Sequence variants of a minibinder against histidinol-phosphate aminotransferase

The target is histidinol-phosphate aminotransferase from Flavobacterium psychrophilum.

Target sequence: MNNFNINNLVRENIKNMQAYASARDEFKDFTHNMVYLDANENPFSNGINRYPDPQQKKLKGFLAQQNKINENQMLLGNGSDEVLDLVFRAFCEPNVDNVITLPPTYGMYGVLANINAIENKEVLLSANFQPNINEILKNINENTKIIFLCSPNNPTGNSFDDQAVLTLLKNFNGLVVIDEAYIDFSKNGSWLHVISDYPNLLITQTLSKAYAMAGLRIGILYASAAIISILNKIKPPYNINNLSQESALKKLEQSTLNFHVKKIINERKKMVQSLISIPFIEKIYPSDANFILIKVEDANKRYNQLIEKGIVIRNRSNQPLCENCLRITIGTKEENEKLITVLKAL

Starting binder sequence: MEEYKIEKVKIEKVKQEGDKARFLAEVNGVYYPFDVENPESVGDEFNFVINDSGGPLKPLNDEELEKLKNDKEARKELEKILGVKIKED

The two are predicted to dock like this:
């Protein structure tokens, strides 16, 4: 990490912007008994007549303490896709800049690149679903702003090799985004513990998977304070509603995460053991996520048979390196047993 | 360009029903279950066509292995069926 300077990466028009601020943002020493006549809110209380906290102070405070990180290194989005989109909008010049993605991977990186008119340079994973470092480095040019690393990866389930990730962090003067949506199901530790060591490192996480709050639409970005400050210039001020903030905080304080994650990991192990005996399964890939990728003899056939029996899984056979692959979410014990019973009868 | 090769891979028996047994190979964390007839002659290794990245592609029984060693036309036919080039000895 020799010449990293965030000011060289930010789009010129974003660099020169002044952040939009509400009157409440300008008045930082918030006290009770204030009369709020600043935002044209309806004054008649119904529990939702006021705009939400634009910086989610209570929710961020809880998450910051839990993860031992400063609140100024966090930004919350209306799902992780909003967080990812803000990174494109702040750091990638349309029709000029490019990003690198590593198929097969999360499809939204390519969608967001297209929406923002950014070239997506696709560098395939190896046959073992690991980053091809030499090919990645060959594809970097002066307009390459972001490399996306989904680890644990969707749809393959595996985590990327630590040395591969470190090589990119040390040798790329643009942004490295590690998408950790599935990190809570992995025995491999989060990259969050080194966020202060690598100024080009961004980490996304979500409350949607392990925390079981998909309906609340809360994603988290962790990065340097400098990066977060830039993104706060363009983040919509009221992007996360009050009900989502309050519900998330209450559920986080109730602390059932470890119990449910352990159950899912145990069911994942049982699923692998049960799948070994199914004759048409040709490969079972390792997983650090809440799903498993398998290869079968004819994915379209098996997908349709499962639909006919009332079971919906995800057909990934149209993805690179995933010919005849199906992705199976790990459900409850009962749901998993239904799947195995049907598979054994096919 | 990836090339494929024939290597012996460690296996373990998962289940036996009469004259058939199901075995499991694991290479680089990927599980490859397969069936063998007449399993009493199978030890703790089995020949596989694998790529240079180490992923298993296909188990080879003794008949298939013999054809690949001794019959150039059968070798070409197997390569065509598999869609790969297998390294020569």
């Amino acid at each position: 990490m020799n010449n990293f300077n965030i000011n060289n990466l930010v789009r010129e028009n974003i660099k020169n912007m002044q952040a939009y601020a509400s009157a409440r943002d300008e008045f930082k020493d918030f006290t009770h008994n204030m009369v709020y006549l600043d935002a044209n809110e309806n004054p008649f209380s119904n529990g939702i007549n006021r705009y939400p906290d634009p910086q989610q102070k209570k929710l961020k405070g809880f998450l910051a303490q839990q993860n031992k990180i400063n609140e100024n290194q966090m930004l919350l989005g209306n799902g992780s896709d909003e967080v990812l989109d803000l990174v494109f909008r702040a750091f990638c010049e349309p029709n000029v800049d490019n990003v690198i993605t590593l198929p097969p991977t999360y499809g939204m990186y390519g969608v967001l690149a297209n929406i923002n008119a950014i070239e997506n340079k696709e560098v395939l994973l190896s046959a073992n679903f690991q980053p091809n470092i030499n090919e990645i480095l060959k594809n970097i040019n002066e307009n390459t702003k972001i490399i996306f690393l989904c680890s644990p990866n969707n749809p393959t389930g595996n985590s990327f090799d630590d040395q591969a990730v470190l090589t990119l962090l040390k040798n790329f003067n643009g942004l490295v985004v590690i998408d950790e949506a599935y990190i809570d199901f992995s025995k491999n530790g989060s990259w969050l513990h080194v966020i202060s060591d690598y100024p080009n490192l961004l980490i996304t996480q979500t409350l949607s998977k392990a925390y079981a709050m998909a309906g609340l639409r809360i994603g988290i970005l962790y990065a340097s304070a400098a990066i977060i400050s830039i993104l706060n210039k363009i983040k919509p001020p009221y992007n996360i509603n009050n009900l989502s903030q309050e519900s998330a905080l209450k559920k986080l304080e109730q602390s059932t995460l470890n119990f449910h994650v352990k159950k899912i990991i145990n069911e994942r192990k049982k699923m692998v053991q049960s799948l070994i005996s199914i004759p048409f399964i040709e490969k079972i890939y390792p997983s650090d996520a809440n799903f498993i990728l398998i290869k079968v003899e004819d994915a379209n056939k098996r997908y349709n048979q499962l639909i006919e029996k009332g079971i919906v899984i995800r057909n990934r056979s149209n993805q690179p390196l995933c010919e005849n692959c199906l992705r199976i979410t790990i459900g409850t014990k009962e749901e998993n047993e239904k799947l195995i019973t049907v598979l054994k009868a096919l | 360009m990836e090339e494929y090769k024939i290597e012996k891979v460690k296996i373990e028996k998962v289940k036996q029903e009469g004259d058939k047994a199901r075995f499991l190979a694991e290479v680089n964390g990927v599980y490859y279950p397969f069936d063998v007839e007449n399993p009493e002659s199978v030890g703790d290794e089995f020949n596989f066509v694998i790529n240079d990245s180490g992923g298993p592609l296909k188990p080879l029984n003794d008949e298939e292995l013999e054809k690949l060693k001794n019959d150039k036309e059968a070798r070409k036919e197997l390569e065509k069926i598999l869609g790969v080039k297998i390294k020569e000895d």

All structures and binding effects described here are computational predictions, not measurements.

1. The binder variant Tyr32Met/Gly55Met is expected to be a stronger binder than the starting design and becomes the reference. Met32 lies against target Lys283, as the tyrosine did. In a binder loop, Gly55 only grazed target Asn128, whereas Met55 reaches both Asn128 and Tyr285. This added surface may explain the gain, although the two edits are not tested separately.

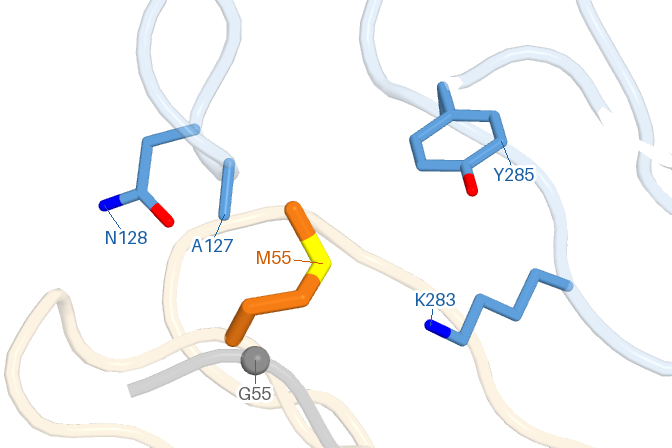
Gly55Met with target Ala127, Asn128, Lys283 and Tyr285; close-ups show the old side chain in gray, the new one in orange and target residues in blue. Dashes in these pictures mark polar contacts in a single prediction; the text goes by what most predictions agree on, which may be fewer bonds.

2. With Glu2Lys/Gly29Asn, predicted binding is reduced, and the reference is kept. Both original residues sit in loops at the fringe of the interface, Glu2 near target Ala127 and Gly29 near target Ile284 and Pro286. The variant cannot be placed reliably on the target. Glycine may allow a turn that asparagine disturbs, but the charge reversal could also be responsible.

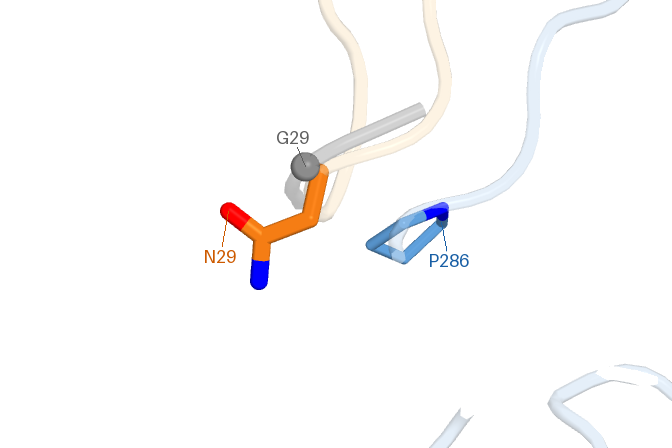
Gly29Asn beside target Pro286.

3. Leu24Phe/Tyr31Trp leaves predicted binding essentially unchanged and is not adopted. Phe24, in binder strand 3, retains the leucine's contact with target Ile276. Trp31, in strand 4, still covers target Val272, Ile276 and Ile284 and keeps the backbone-to-backbone hydrogen bond with Ile284. This hydrophobic patch seems to accommodate the larger pair without rewarding it.

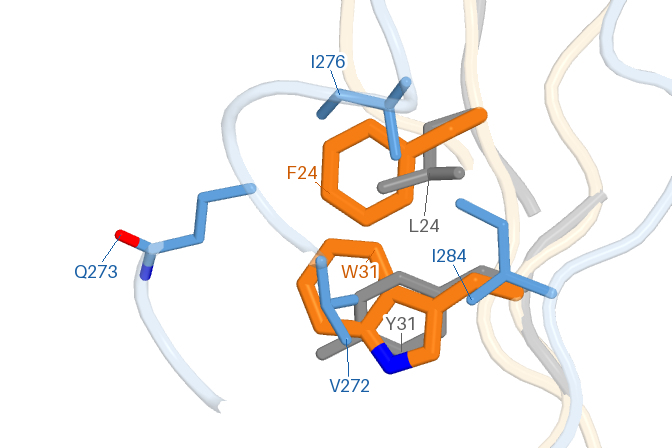
Tyr31Trp and Leu24Phe with target Val272, Gln273, Ile276 and Ile284.

4. Asn51Leu scores above the reference and replaces it. In strand 5, Asn51 made only glancing contact with target Ala127 and Asn128, and Leu51 merely brushes Ala127. However, binder Met55 now also rests against Ala127. The benefit may therefore be indirect, with a nonpolar neighbor helping to seat the methionine.

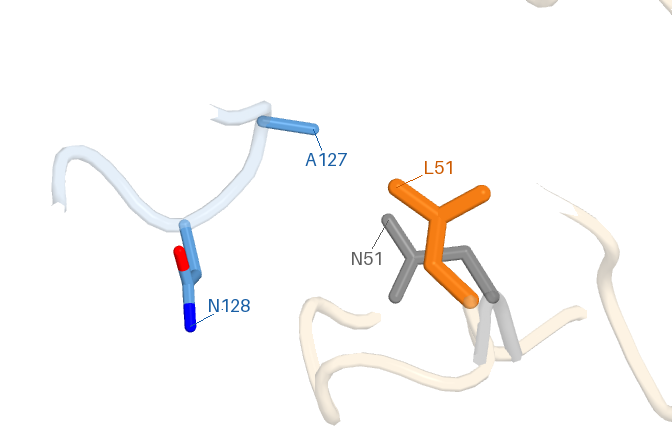
Asn51Leu with target Ala127 and Asn128.

5. Predicted binding is improved by Leu24Val/Val30Tyr, which is carried forward. The smaller Val24 still meets target Ile276. In strand 4, Tyr30 adds target Pro286 to the valine's contacts with Lys283 and Tyr285, while binder Met55 loses Tyr285. Elsewhere, binder Val14 gains contact with target Ser277, and binder Lys15 hydrogen-bonds to that serine's backbone. The broad ring is a plausible contributor, though its effect is not isolated.

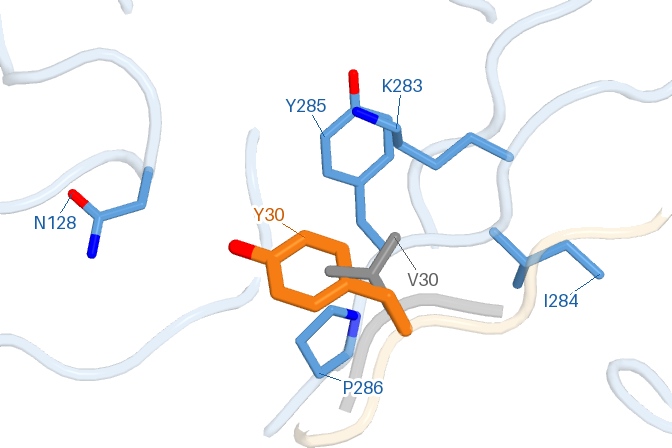
Val30Tyr with target Asn128, Lys283, Ile284, Tyr285 and Pro286.

6. Tyr30Met/Asp35Asn is expected to be a weaker binder and is set aside. Met30 keeps target Tyr285 and Pro286 but loses Lys283. Asn35 forms a hydrogen bond to the backbone of target Pro279, which the aspartate hardly reached. Binder Met55 regains Tyr285, and binder Lys15 loses its bond to Ser277. The new contacts may not compensate for removing the ring at position 30.

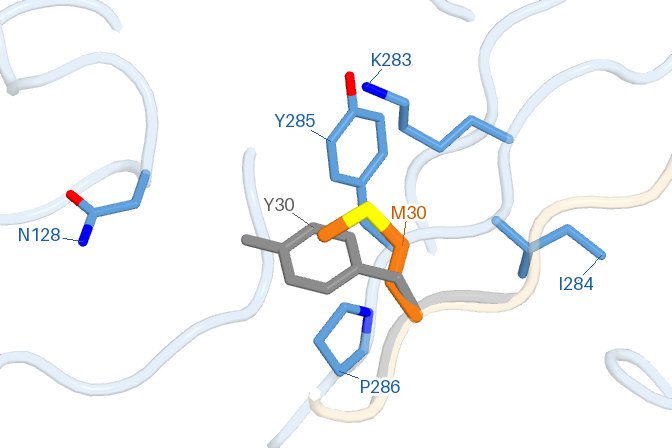
Tyr30Met with target Asn128, Lys283, Ile284, Tyr285 and Pro286.

7. Phe23Tyr/Ile86Ser scores above the reference and takes its place. Neither position 23, in strand 3, nor position 86, in a loop, has a lasting target contact before or after. The hydrogen bond from binder Lys15 to target Ser277 is lost, so it appears dispensable. The contacts do not explain the improvement.

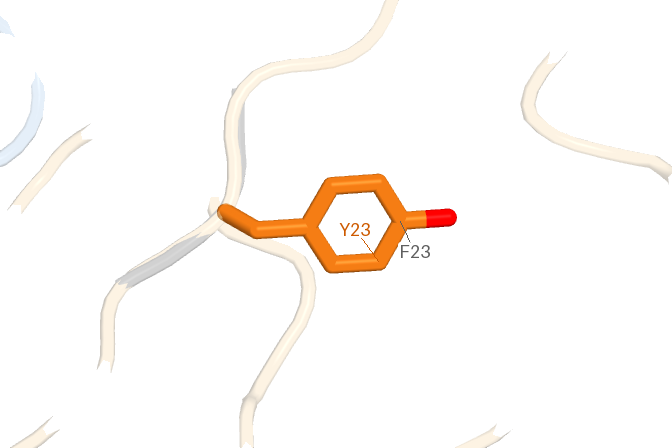
Phe23Tyr, with no target residue close enough to be drawn.

8. Predicted binding is greatly reduced by Pro33Asn/Met55Asp, and the reference stands. Pro33, in strand 4, was nestled against target Ile276, Ile281 and Glu282, while Met55 covered target Ala127 and Asn128. No dependable bound arrangement emerges for the variant. Both edits put polar groups where nonpolar side chains met the target, and either could be costly.

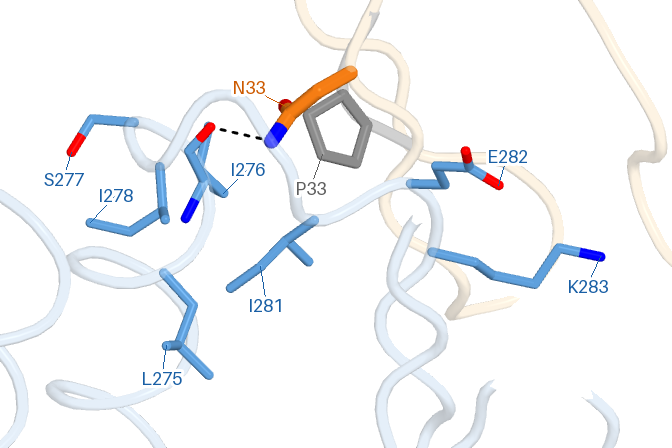
Pro33Asn with target Leu275, Ile276, Ser277, Ile278, Ile281, Glu282 and Lys283.

9. Arg22Lys scores far below the reference and is dropped. From strand 3, Arg22 hydrogen-bonds to the backbone of target Ile276, Ile278, Pro279 and Ile281, where a helix ends in a loop, and lies against Ser277 and Pro279. Lys22 retains only the Ser277 contact, and binder Pro33 loses target Ile281 and Glu282. Because the charge is conserved, the loss probably reflects the guanidinium group's ability to bridge several backbone carbonyls at once.

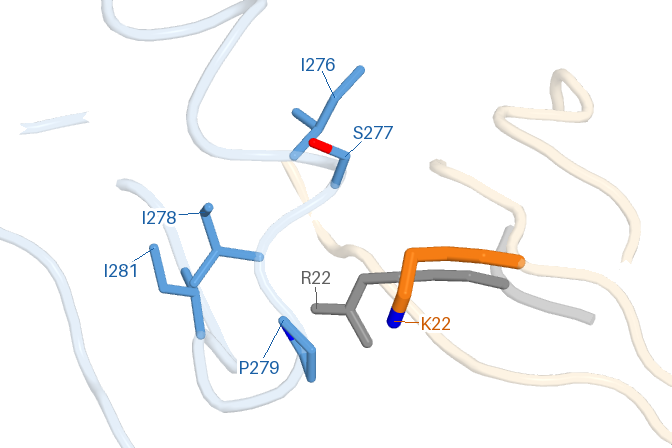
Arg22Lys with target Ile276, Ser277, Ile278, Pro279 and Ile281.

10. Tyr30Ile/Leu57Asp is expected to be a much weaker binder and is not retained. Ile30 touches target Tyr285 and Pro286 but no longer Lys283. Asp57, in strand 6, remains as marginal to Lys283 as the leucine was, despite its complementary charge. Binder Ser53 gains a backbone hydrogen bond to target Asn128, and binder Met55 gains target Phe129 and Tyr285. These additions seem insufficient to offset losing the ring, the leucine or both.

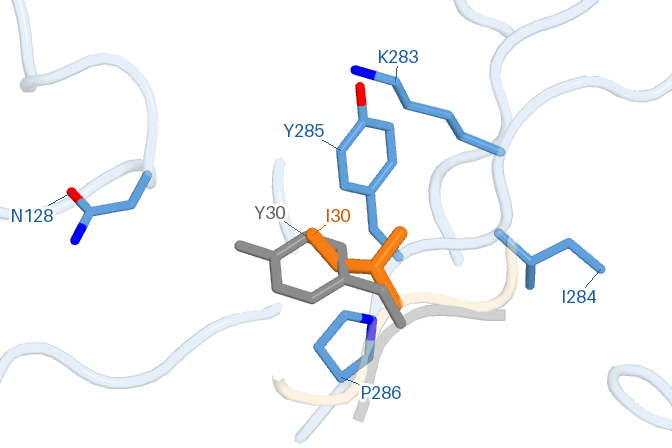
Tyr30Ile with target Asn128, Lys283, Ile284, Tyr285 and Pro286.

11. For Glu2Ile/Leu57Phe, predicted binding is reduced, so the reference stays. Ile2 only skims target Ala127, and Phe57 only skims target Lys283, just as their predecessors did. The added hydrophobic bulk finds no new target surface, and the contacts leave the decline unexplained.

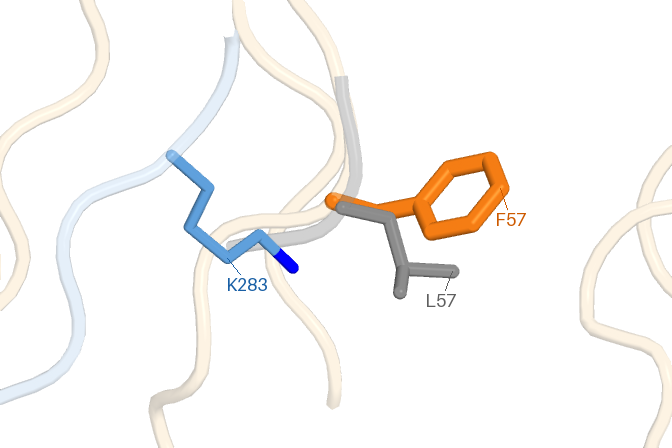
Leu57Phe beside target Lys283.

12. Arg22Tyr scores far below the reference and is discarded. Tyr22 leans on target Pro279 but makes none of the arginine's backbone hydrogen bonds, and binder Pro33 loses target Glu282. As with lysine, contact with this loop appears to be no substitute for the hydrogen-bond network.

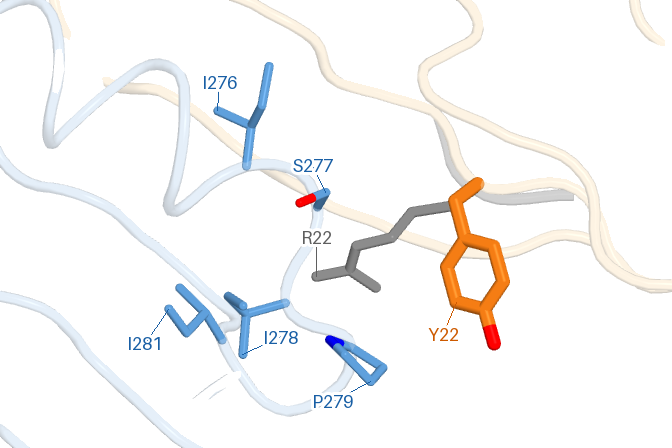
Arg22Tyr with target Ile276, Ser277, Ile278, Pro279 and Ile281.

13. With Tyr30Gln/Met55Lys, predicted binding is sharply reduced, and neither edit is kept. The edits remove the ring spanning target Lys283, Tyr285 and Pro286 and the methionine beside target Ala127 and Asn128. The variant's position on the target is uncertain. Its more polar side chains may suit these surfaces poorly, though their separate effects are unknown.

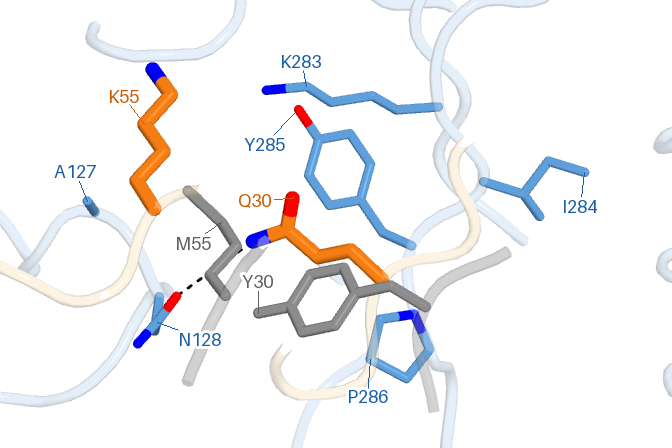
Tyr30Gln and Met55Lys with target Ala127, Asn128, Lys283, Ile284, Tyr285 and Pro286.

14. Arg22Asp is expected to be a far weaker binder and is rejected. The model finds no convincing way to dock it. Aspartate is short and its carboxylate accepts hydrogen bonds, so it is unlikely to replace the arginine as donor to the target backbone from Ile276 to Ile281.

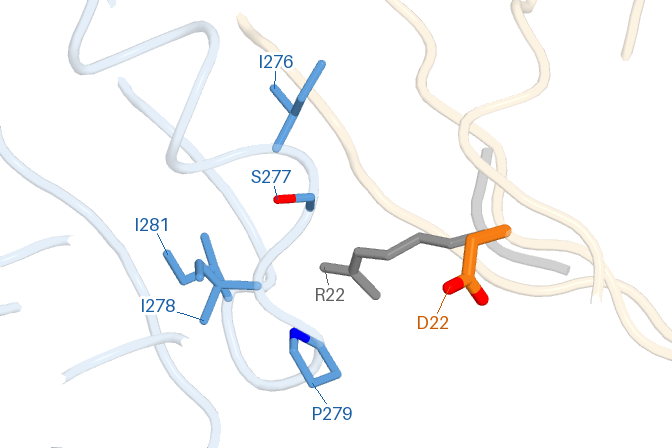
Arg22Asp with target Ile276, Ser277, Ile278, Pro279 and Ile281.

15. Tyr30Phe/Leu57Phe scores below the reference, which is retained. Phe30 preserves the tyrosine's contacts with target Lys283, Tyr285 and Pro286, and Phe57 stays peripheral to Lys283. The missing hydroxyl could matter, but Leu57Phe also accompanied the decline in variant 11 and may be the cause. The contacts do not distinguish these possibilities.

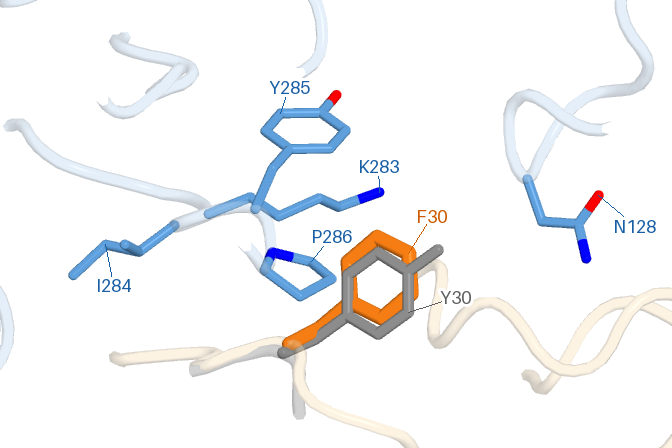
Tyr30Phe with target Asn128, Lys283, Ile284, Tyr285 and Pro286.

16. Predicted binding is strongly reduced by Val24Phe/Met32Arg, which is not carried forward. Val24 contacted target Ile276 and Met32 contacted target Lys283, but the variant yields no trustworthy complex. Phe24 was tolerated in variant 3, albeit in a different background. Suspicion therefore falls more on Arg32, which could repel the similarly charged Lys283.

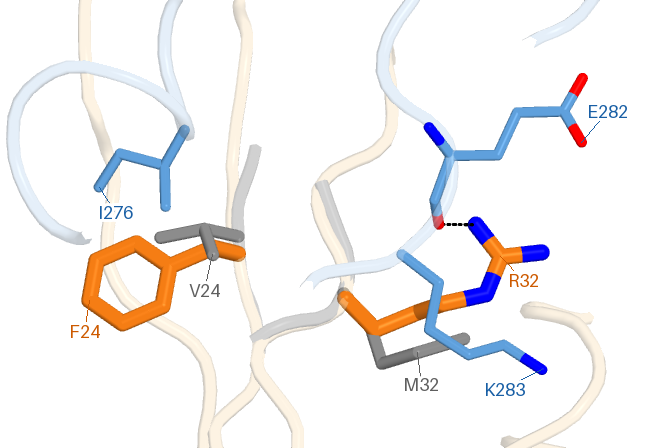
Met32Arg and Val24Phe with target Ile276, Glu282 and Lys283.

17. Lys15Arg/Leu51Gln is expected to be a weaker binder, and the reference is kept. Arg15, in strand 2, makes only the same faint contact with target Ser277 as the lysine. Gln51 stays at the edge of target Ala127, while binder Ser53 loses contact with target Asn128. Together with variant 4, this suggests that a nonpolar residue at 51 supports the adjacent loop, although Arg15 may contribute to the decline.

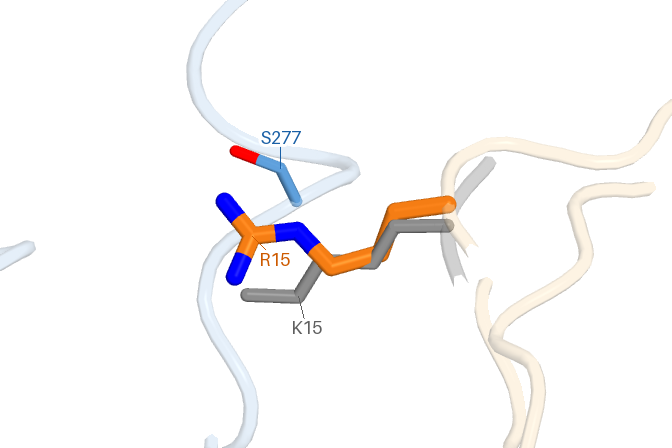
Lys15Arg beside target Ser277.

The best design overall is variant 7, which carries Phe23Tyr/Leu24Val/Val30Tyr/Tyr32Met/Asn51Leu/Gly55Met/Ile86Ser. It is expected to be a much stronger binder than the starting design, and its interface is predicted with confidence.

Final binder sequence: MEEYKIEKVKIEKVKQEGDKARYVAEVNGYYMPFDVENPESVGDEFNFVILDSGMPLKPLNDEELEKLKNDKEARKELEKILGVKSKED

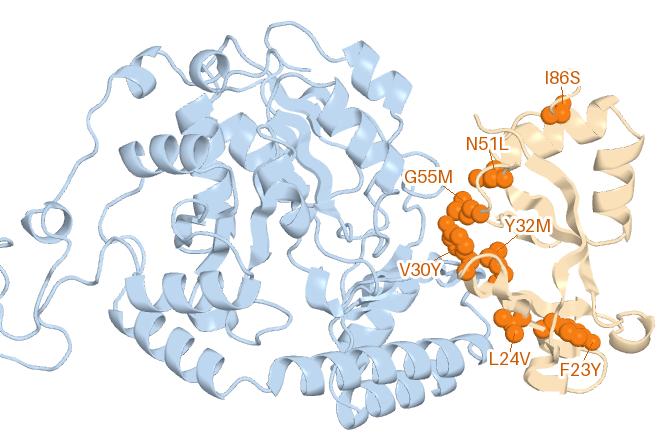
The final complex, with the target in pale blue, the binder in pale orange and side chains that differ from the start as orange spheres.

Against this target, the predictions most clearly favor arginine at binder position 22, donating hydrogen bonds to the target backbone from Ile276 to Ile281. Lysine, tyrosine and aspartate are each very costly there. Target Ile276 is covered by nonpolar or aromatic binder side chains at Val14, Val24, Tyr31 and Pro33, and enlarging positions 24 and 31 together offers no gain. Backbone hydrogen bonds from binder Tyr31 to target Ile284 and from binder Pro56 to target Lys283 engage the target's strand.

Mostly on the evidence of paired edits, the predictions also favor tyrosine at binder position 30 across target Lys283, Tyr285 and Pro286, and an uncharged residue such as methionine at 32. Beside target Ala127 and Asn128, where binder Ser53 also makes contact, they favor methionine at 55 with leucine at 51. The changes to avoid are replacement of binder Arg22 and, less certainly, charge at 32 or 55, loss of the ring at 30, and replacement of Pro33 or Leu57.